The binder covers a surface of RNA pyrophosphohydrolase made of loops and the neighbouring parts of helices and strands, where acidic and basic side chains lie alongside aromatic and aliphatic ones. It is an 89-residue helical minibinder that meets this surface mainly through its second helix. All structures and binding effects described here, however plausible, are computed rather than measured.

Target sequence: MERTIDPLTLPYRPCVGIVLINREGLIFAGQRIDSPVPAWQMPQGGIDEGEKPREAALRELWEETGIPAERVEFVAKAPDWVTYDLPPELLGRVWGGKYRGQRQKWFLYRYLGTDEEVGIGTDHAEFSCWRWIGAEEMVAAIVPFKRAVYEEVVATFRPHLA

Starting binder sequence: NDDDEEDDRTGTPAERRRRRAKRHYNRTESRFNDFMDRIIDTYHVLKAQAQSAVGLLVFNLFMALLEVYFAFRAAVMKPVEEALAAASQ

The predicted pose of the binder on its target:
């Protein structure tokens, strides 16, 4: 019996993810500032207590890209939450030991502004640079442990993607 | 849903201020948890690279530093955060 923590007793941390597309249906991808290798991802973050998921999505988008709610159009939300689990070495350690992993509600928004209006150098910067990329490239570029989540997200929103 | 939005707009001015202060405190904790997401990503990147002697040493150093951080958080930061949370209610 090597394991001392039972993940089945912990809830998932509630989070949002944002698929932001341009008029061609290409996906906004940001390169993480603090990654030791190139790591591209879509904007995401935790839902605050008492915050609606859609409010959290717009807040996280603003915080990470500088894009205000007025510059995006709601397209869709995923019908189900998508989850991933913590690796055993981090279970009980990260997030105050409260969570077994994340559950994420994903939203699709269309960007209505110009590329020059994107301002990733926010006070809460997560990205060092950004690109519009295709869905297959996005799935290939995410860190492997998140790939299954990104595959599900892409499949959910496929009709709207290039 | 509509009930949550209605709760934010009802009550006395004092009750609304208390709800906003609680949300602000919870926002700080949520931002810290978002920072932990970067630590989790780094764990996976370094673990994947831990296939050489150098990669393994880097990963083990990262894990050792993370253990120091968790010990510091438990001994010092968490009690302070809990006291501040109680005072803000």
């Amino acid at each position: 019996m090597e394991r001392t923590i039972d993940p089945l007793t912990l809830p998932y941390r509630p989070c949002v993810g944002i698929v932001l597309i341009n008029r061609e249906g290409l996906i906004f991808a940001g390169q993480r500032i603090d990654s030791p290798v190139p790591a591209w991802q879509m904007p995401q973050g935790g839902i605050d207590e008492g915050e609606k998921p859609r409010e959290a999505a717009l807040r996280e988008l603003w915080e990470e890209t500088g894009i205000p709610a007025e510059r995006v159009e709601f397209v869709a939300k995923a019908p189900d939450w998508v989850t991933y689990d913590l690796p055993p070495e981090l279970l009980g350690r990260v997030w105050g030991g409260k969570y077994r992993g994340q559950r994420q509600k994903w939203f699709l928004y269309r960007y209505l502004g110009t590329d020059e209006e994107v301002g990733i150098g926010t006070d809460h910067a997560e990205f060092s640079c950004w690109r519009w990329i295709g869905a297959e490239e996005m799935v290939a570029a995410i860190v492997p442990f998140k790939r299954a989540v990104y595959e599900e997200v892409v499949a959910t929103f496929r009709p709207h993607l290039a | 849903n509509d009930d949550d939005e209605e709760d934010d707009r009802t009550g006395t001015p004092a009750e609304r201020r208390r709800r906003r202060a609680k949300r602000h405190y919870n926002r700080t904790e949520s931002r810290f948890n978002d920072f932990m997401d970067r630590i989790i990503d780094t764990y996976h990147v370094l673990k994947a690279q831990a296939q050489s002697a150098v990669g393994l040493l880097v990963f083990n150093l990262f894990m050792a530093l993370l253990e120091v951080y968790f010990a510091f958080r438990a001994a010092v930061m968490k009690p302070v955060e809990e006291a501040l949370a109680a005072a803000s209610q």

E67A in the binder is predicted to leave binding essentially as it is. Glu67, on the third helix, forms a salt bridge with target Arg93, which alanine hardly reaches. That ion pair appears dispensable, and the starting design is retained.

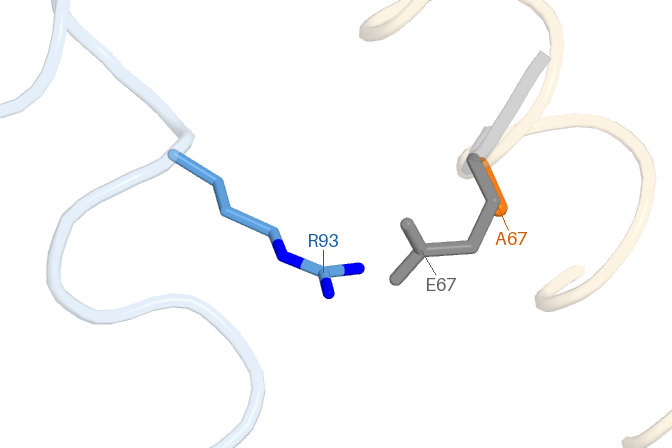
E67A beside target Arg93, with the old side chain in gray, the new one in orange and target residues in blue. Each close-up shows one of several predicted models, with close polar atoms joined by dashes; the text counts only contacts that most of the models share.

The Y43H variant's modelled grip is no tighter or looser than before. Like tyrosine, histidine at this second-helix position lies against target Pro87, Glu89 and Leu90 and hydrogen-bonds to Glu89. A smaller ring seems able to do the same job.

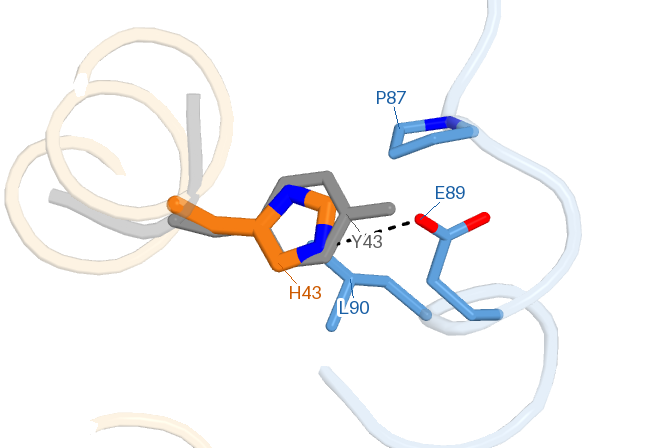
Y43H with target Pro87, Glu89 and Leu90.

If we introduce D34K, the prediction is tighter binding. Binder Asp34, on the second helix, pairs with target Arg13 and hydrogen-bonds to the Gly46 backbone, but sits close to the like charge of Glu60. Lysine exchanges these contacts for salt bridges with target Glu60, Glu64 and Glu126. Removing an acid from this acidic cluster plausibly helps, and D34K is carried forward.

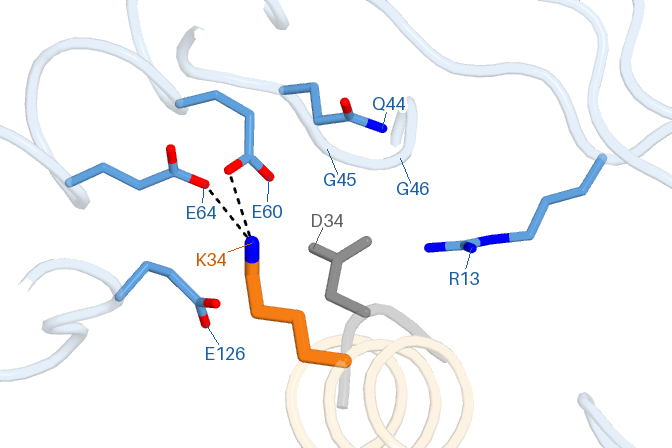
D34K with target Arg13, Gly46, Glu60, Glu64 and Glu126.

The Y43D variant is predicted to bind far less tightly than the best design so far. No reliable bound arrangement emerges, so its contacts cannot be read. Aspartate probably fails to replace the ring against target Pro87 and Leu90, and it would put a negative charge near Glu89.

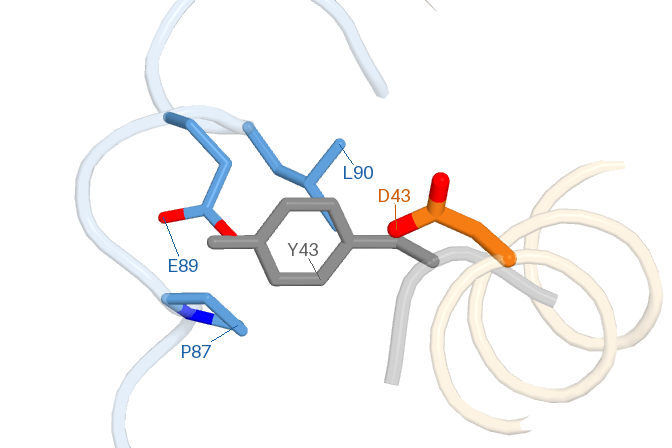
Y43D with target Pro87, Glu89 and Leu90.

L66Q in the binder greatly weakens predicted binding. Leu66, on the third helix, only grazes target Leu90. Glutamine hydrogen-bonds to the backbone of target Arg93, but the binder shifts and Lys34 loses its bridge to target Glu126. The leucine may support the binder's own helix packing, which a polar group would disturb.

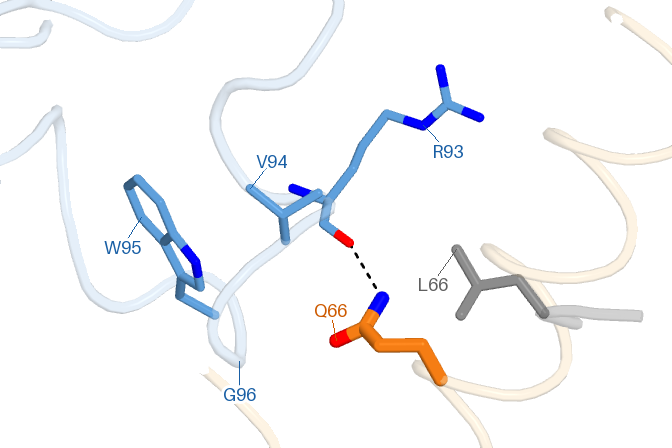
L66Q with target Arg93, Val94, Trp95 and Gly96, the old binder laid onto the new pose.

The M36K variant's computed grip is much looser than before. Met36, on the second helix, rests on target Val94 and Trp95, whereas lysine keeps only Trp95. Binder Phe32 and Asn33 also lose their packing on Trp95, and Glu29 loses its bridge to target Lys98. A positive charge may be poorly suited to this loop, which already carries Arg93 and Lys98.

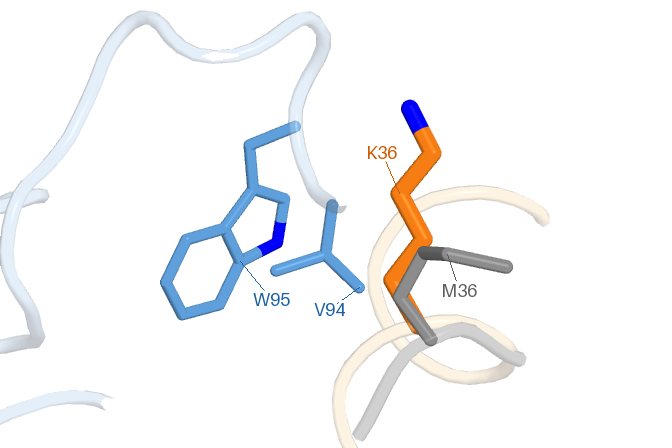
M36K with target Val94 and Trp95.

With R38K, we expect steady binding. Arg38, on the second helix, pairs with target Glu126 while lying near the like charge of Arg32. Lysine bridges target Asp34 and Glu126, but binder Lys34 loses Glu126, so the rearranged ion pairs may roughly cancel.

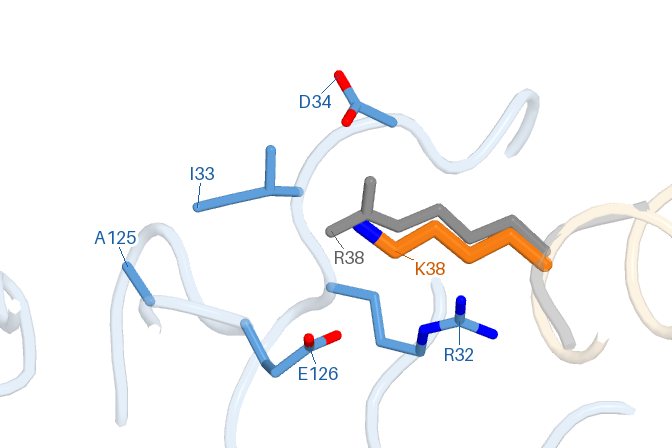
R38K with target Arg32, Asp34 and Glu126.

The Q49N variant is predicted to bind about as tightly as the best design so far. Gln49, late in the second helix, just brushes target Val37, and the shorter asparagine has no lasting contact. There seems to be little here to lose.

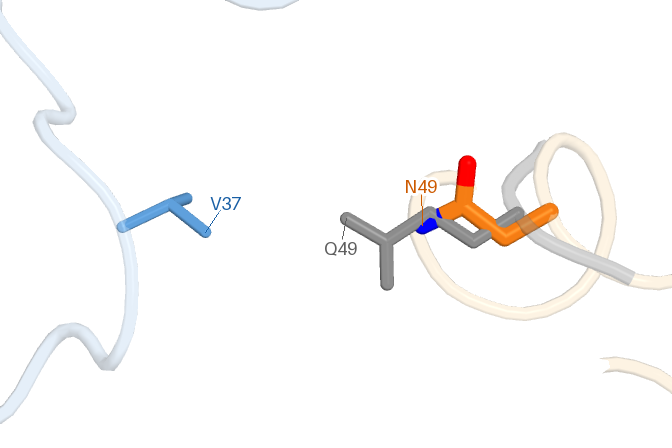
Q49N with target Val37.

T10I in the binder leaves computed binding about the same. Neither threonine nor isoleucine at this loop position engages the target consistently, so the added hydrophobic surface has no partner there.

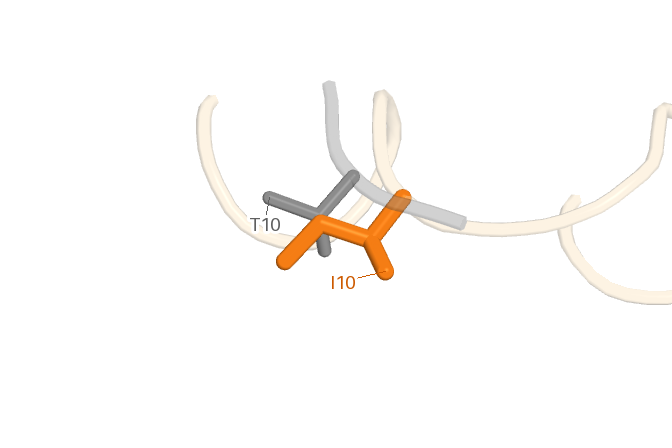
T10I, with the old binder laid onto the new pose and no target residue close enough to draw.

The K34H variant's predicted grip is about as firm as before. Histidine gives up the salt bridges to target Glu60, Glu64 and Glu126 and simply rests against Glu126. This suggests that the earlier gain owes more to removing aspartate than to lysine's particular ion pairs. Lys34 stays.

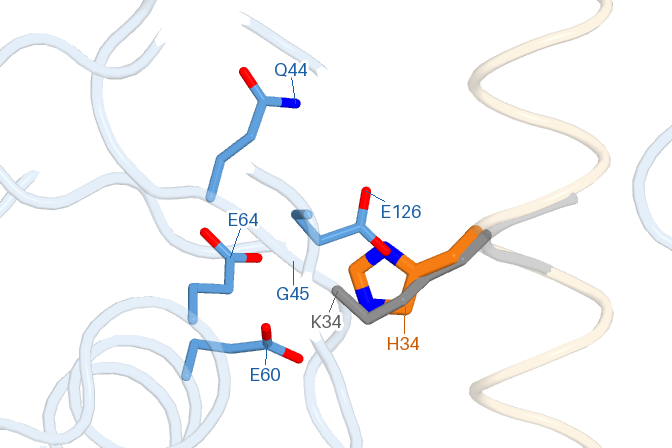
K34H with target Glu60, Glu64 and Glu126.

If we introduce N1I, modelled binding holds steady. The binder's first residue lies in a loop and has no persistent target contact as either asparagine or isoleucine.

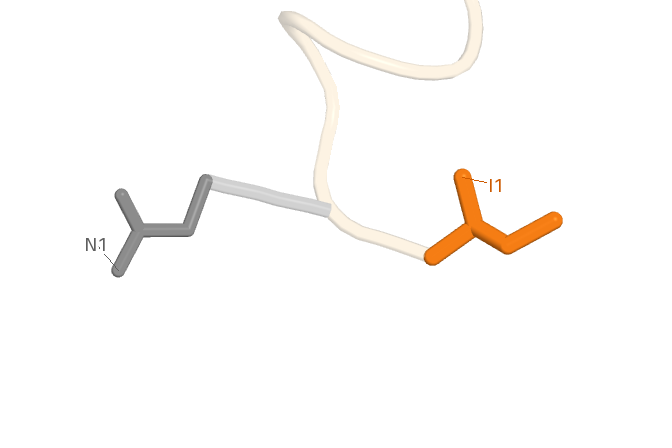
N1I, with the old binder laid onto the new pose and no target residue within drawing range.

The D41Q variant is expected to bind about as well as the best design so far. Binder Asp41, on the second helix, bridges target Arg32 and Lys146 and touches Phe145. Glutamine loses both bridges but lies against Arg32, Val143 and Phe145, so packing may make up for the missing charge.

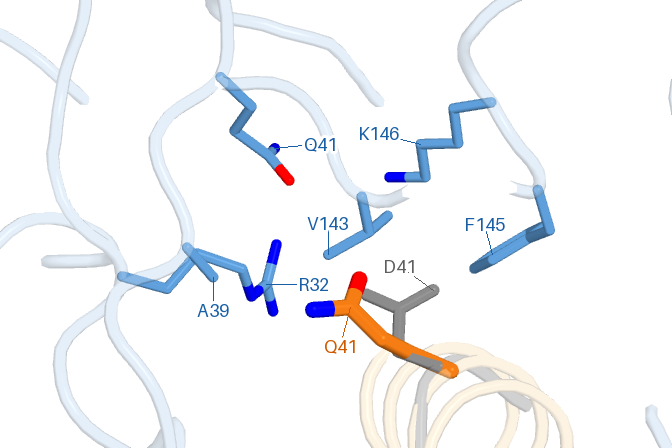
D41Q with target Arg32, Val143, Phe145 and Lys146.

L66S and F70A together weaken predicted binding severely. In the best design so far, Leu66 grazes target Leu90 and Phe70 covers Arg93 and Val94; the variant has no dependable pose. Stripping two large hydrophobic side chains from the third helix could harm both fold and interface. The edits cannot be separated, though the result echoes the earlier polar replacement of Leu66.

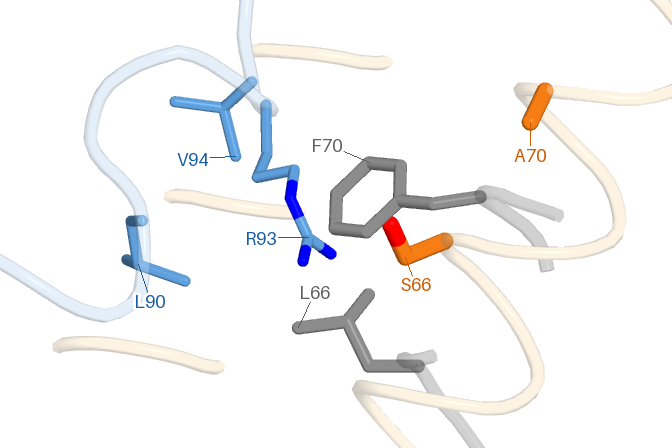
L66S and F70A with target Leu90, Arg93 and Val94, the variant laid onto the earlier design's pose.

The I40V variant's modelled grip is little changed. Ile40, on the second helix, sits in a hydrophobic patch formed by target Tyr84, Leu86, Leu90, Val94 and Trp95. Valine reaches the same residues, so the patch appears to tolerate a slightly smaller branched side chain.

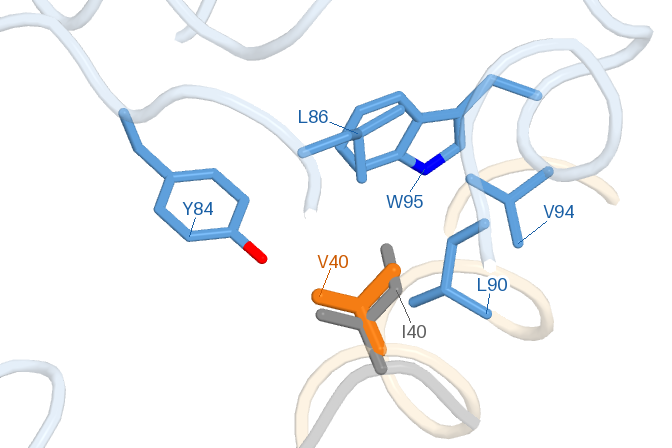
I40V with target Tyr84, Leu86, Leu90, Val94 and Trp95.

With F72M, the prediction is tighter binding. Neither side chain at this third-helix position makes a steady target contact. Elsewhere, binder Tyr25 and Asn26 gain hydrogen bonds to target Lys98 and Glu49, while other contacts lapse, including the bridge from binder Lys34 to target Glu64. The contacts do not clearly explain the gain, which may reflect repacking within the binder. F72M is carried forward alongside D34K.

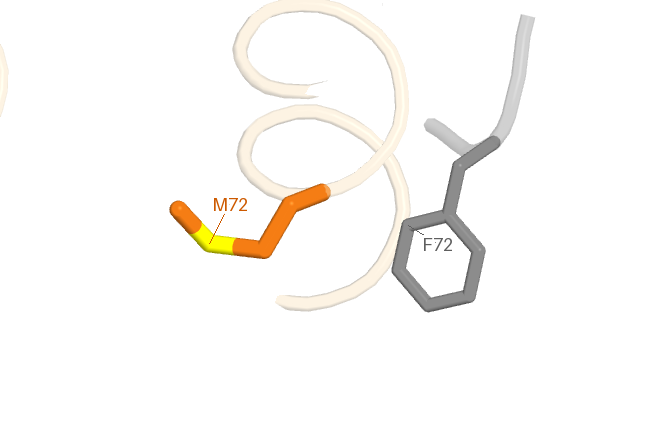
F72M, with the old binder laid onto the new pose and no target residue near enough to show.

The F70L variant is predicted to bind about as tightly as the best design so far. Leucine keeps phenylalanine's contact with target Arg93 but loses Val94. An aromatic ring therefore seems unnecessary when a sizeable hydrophobic side chain remains.

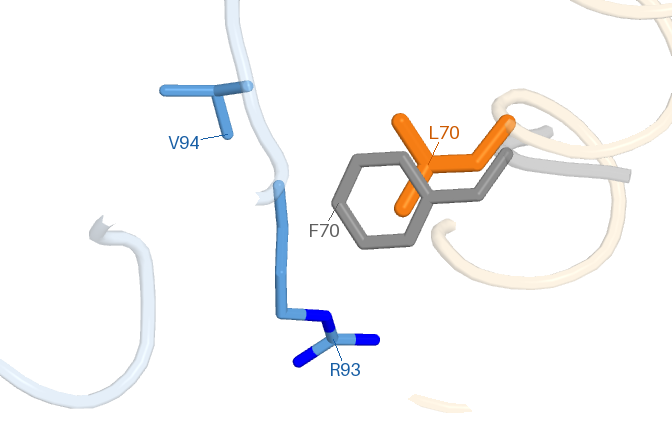
F70L with target Arg93 and Val94.

K22D and D41W in the binder together weaken predicted binding. Lys22, on the second helix, only skims target Glu49, and aspartate has no lasting contact. Trp41 trades the bridges to target Arg32 and Lys146 for packing on Arg32, Ser35, Ala39, Val143 and Phe145. Binder Asn26 and Asp37 lose hydrogen bonds to target Glu49 and Gln102. Since D41Q gives up the same bridges without penalty, tryptophan's bulk or the new acid near Glu49 is a likelier cause, but neither is tested alone.

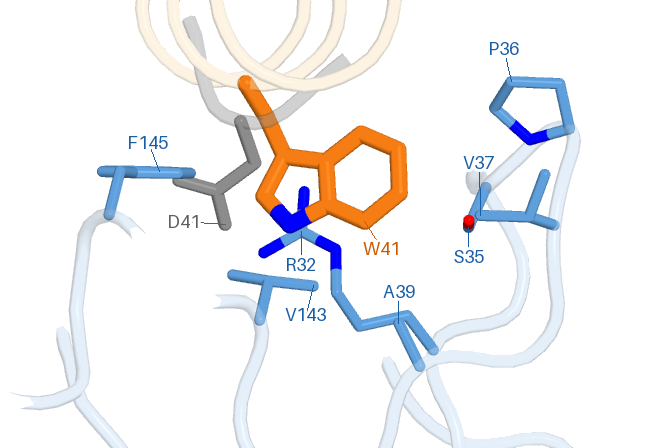
D41W with target Arg32, Ser35, Ala39, Val143 and Phe145.

The variant combining M36E and Y43F has a tighter computed grip than before. Glu36 keeps methionine's contact with target Val94 and replaces packing on Trp95 with a hydrogen bond to its backbone. Phe43 still lies against target Pro87, Glu89 and Leu90, without the hydrogen bond to Glu89. An acid may suit the basic loop that disfavors Lys36, while the ring preserves packing at position 43, but neither edit can be credited alone. Both are kept.

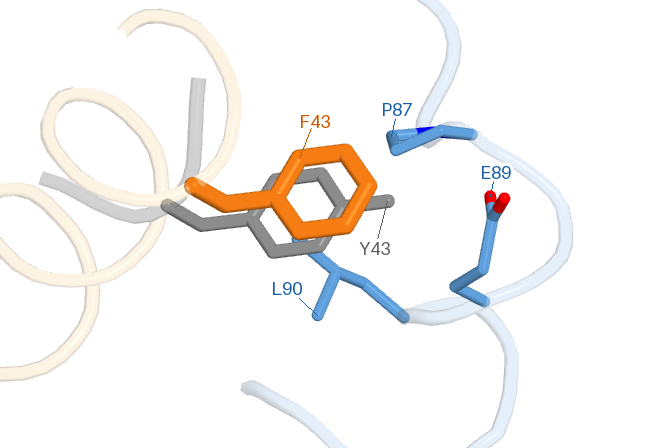
Y43F with target Pro87, Glu89 and Leu90.

The best design overall carries D34K, M36E, Y43F and F72M. It has a confidently modelled interface and is predicted to bind far better than the starting design.

Final binder sequence: NDDDEEDDRTGTPAERRRRRAKRHYNRTESRFNKFEDRIIDTFHVLKAQAQSAVGLLVFNLFMALLEVYFAMRAAVMKPVEEALAAASQ

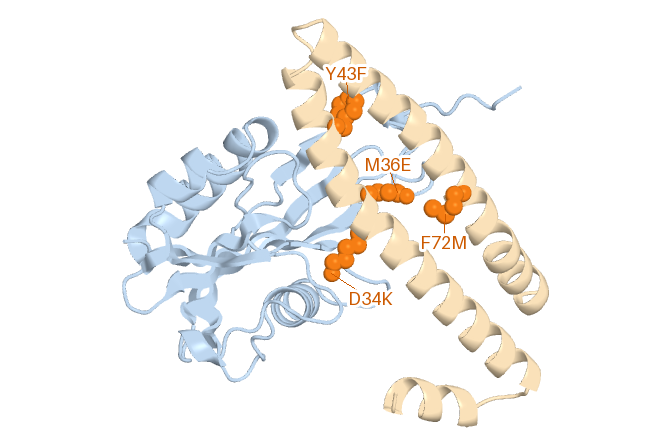
The final complex, with the target in pale blue, the binder in pale orange and side chains that differ from the start as orange spheres.

The predictions favor a binder whose second helix combines hydrophobic packing with charges suited to their surroundings. Position 40 takes isoleucine or valine against the target patch running from Tyr84 to Trp95. Position 43 favors a ring over target Pro87 and Leu90, with no apparent need for a hydroxyl. Position 34 does better with lysine or histidine than with aspartate beside the target's glutamates. Position 36 accepts methionine or, at least alongside Phe43, glutamate. Position 38 takes either arginine or lysine, and position 41 either aspartate or glutamine. Binder Asp37, which engages target Arg13, Trp95 and Gln102, and His44, which meets Tyr84, Pro87 and Phe145, also carry the modelled interface, although neither is varied.

On the third helix, the predictions favor leucine at 66, phenylalanine or leucine at 70, and methionine over phenylalanine at 72. They argue against aspartate at 43, lysine at 36, glutamine at 66, and the pairs L66S with F70A and K22D with D41W. The edits at binder positions 1, 10, 49 and 67 make little difference to predicted binding.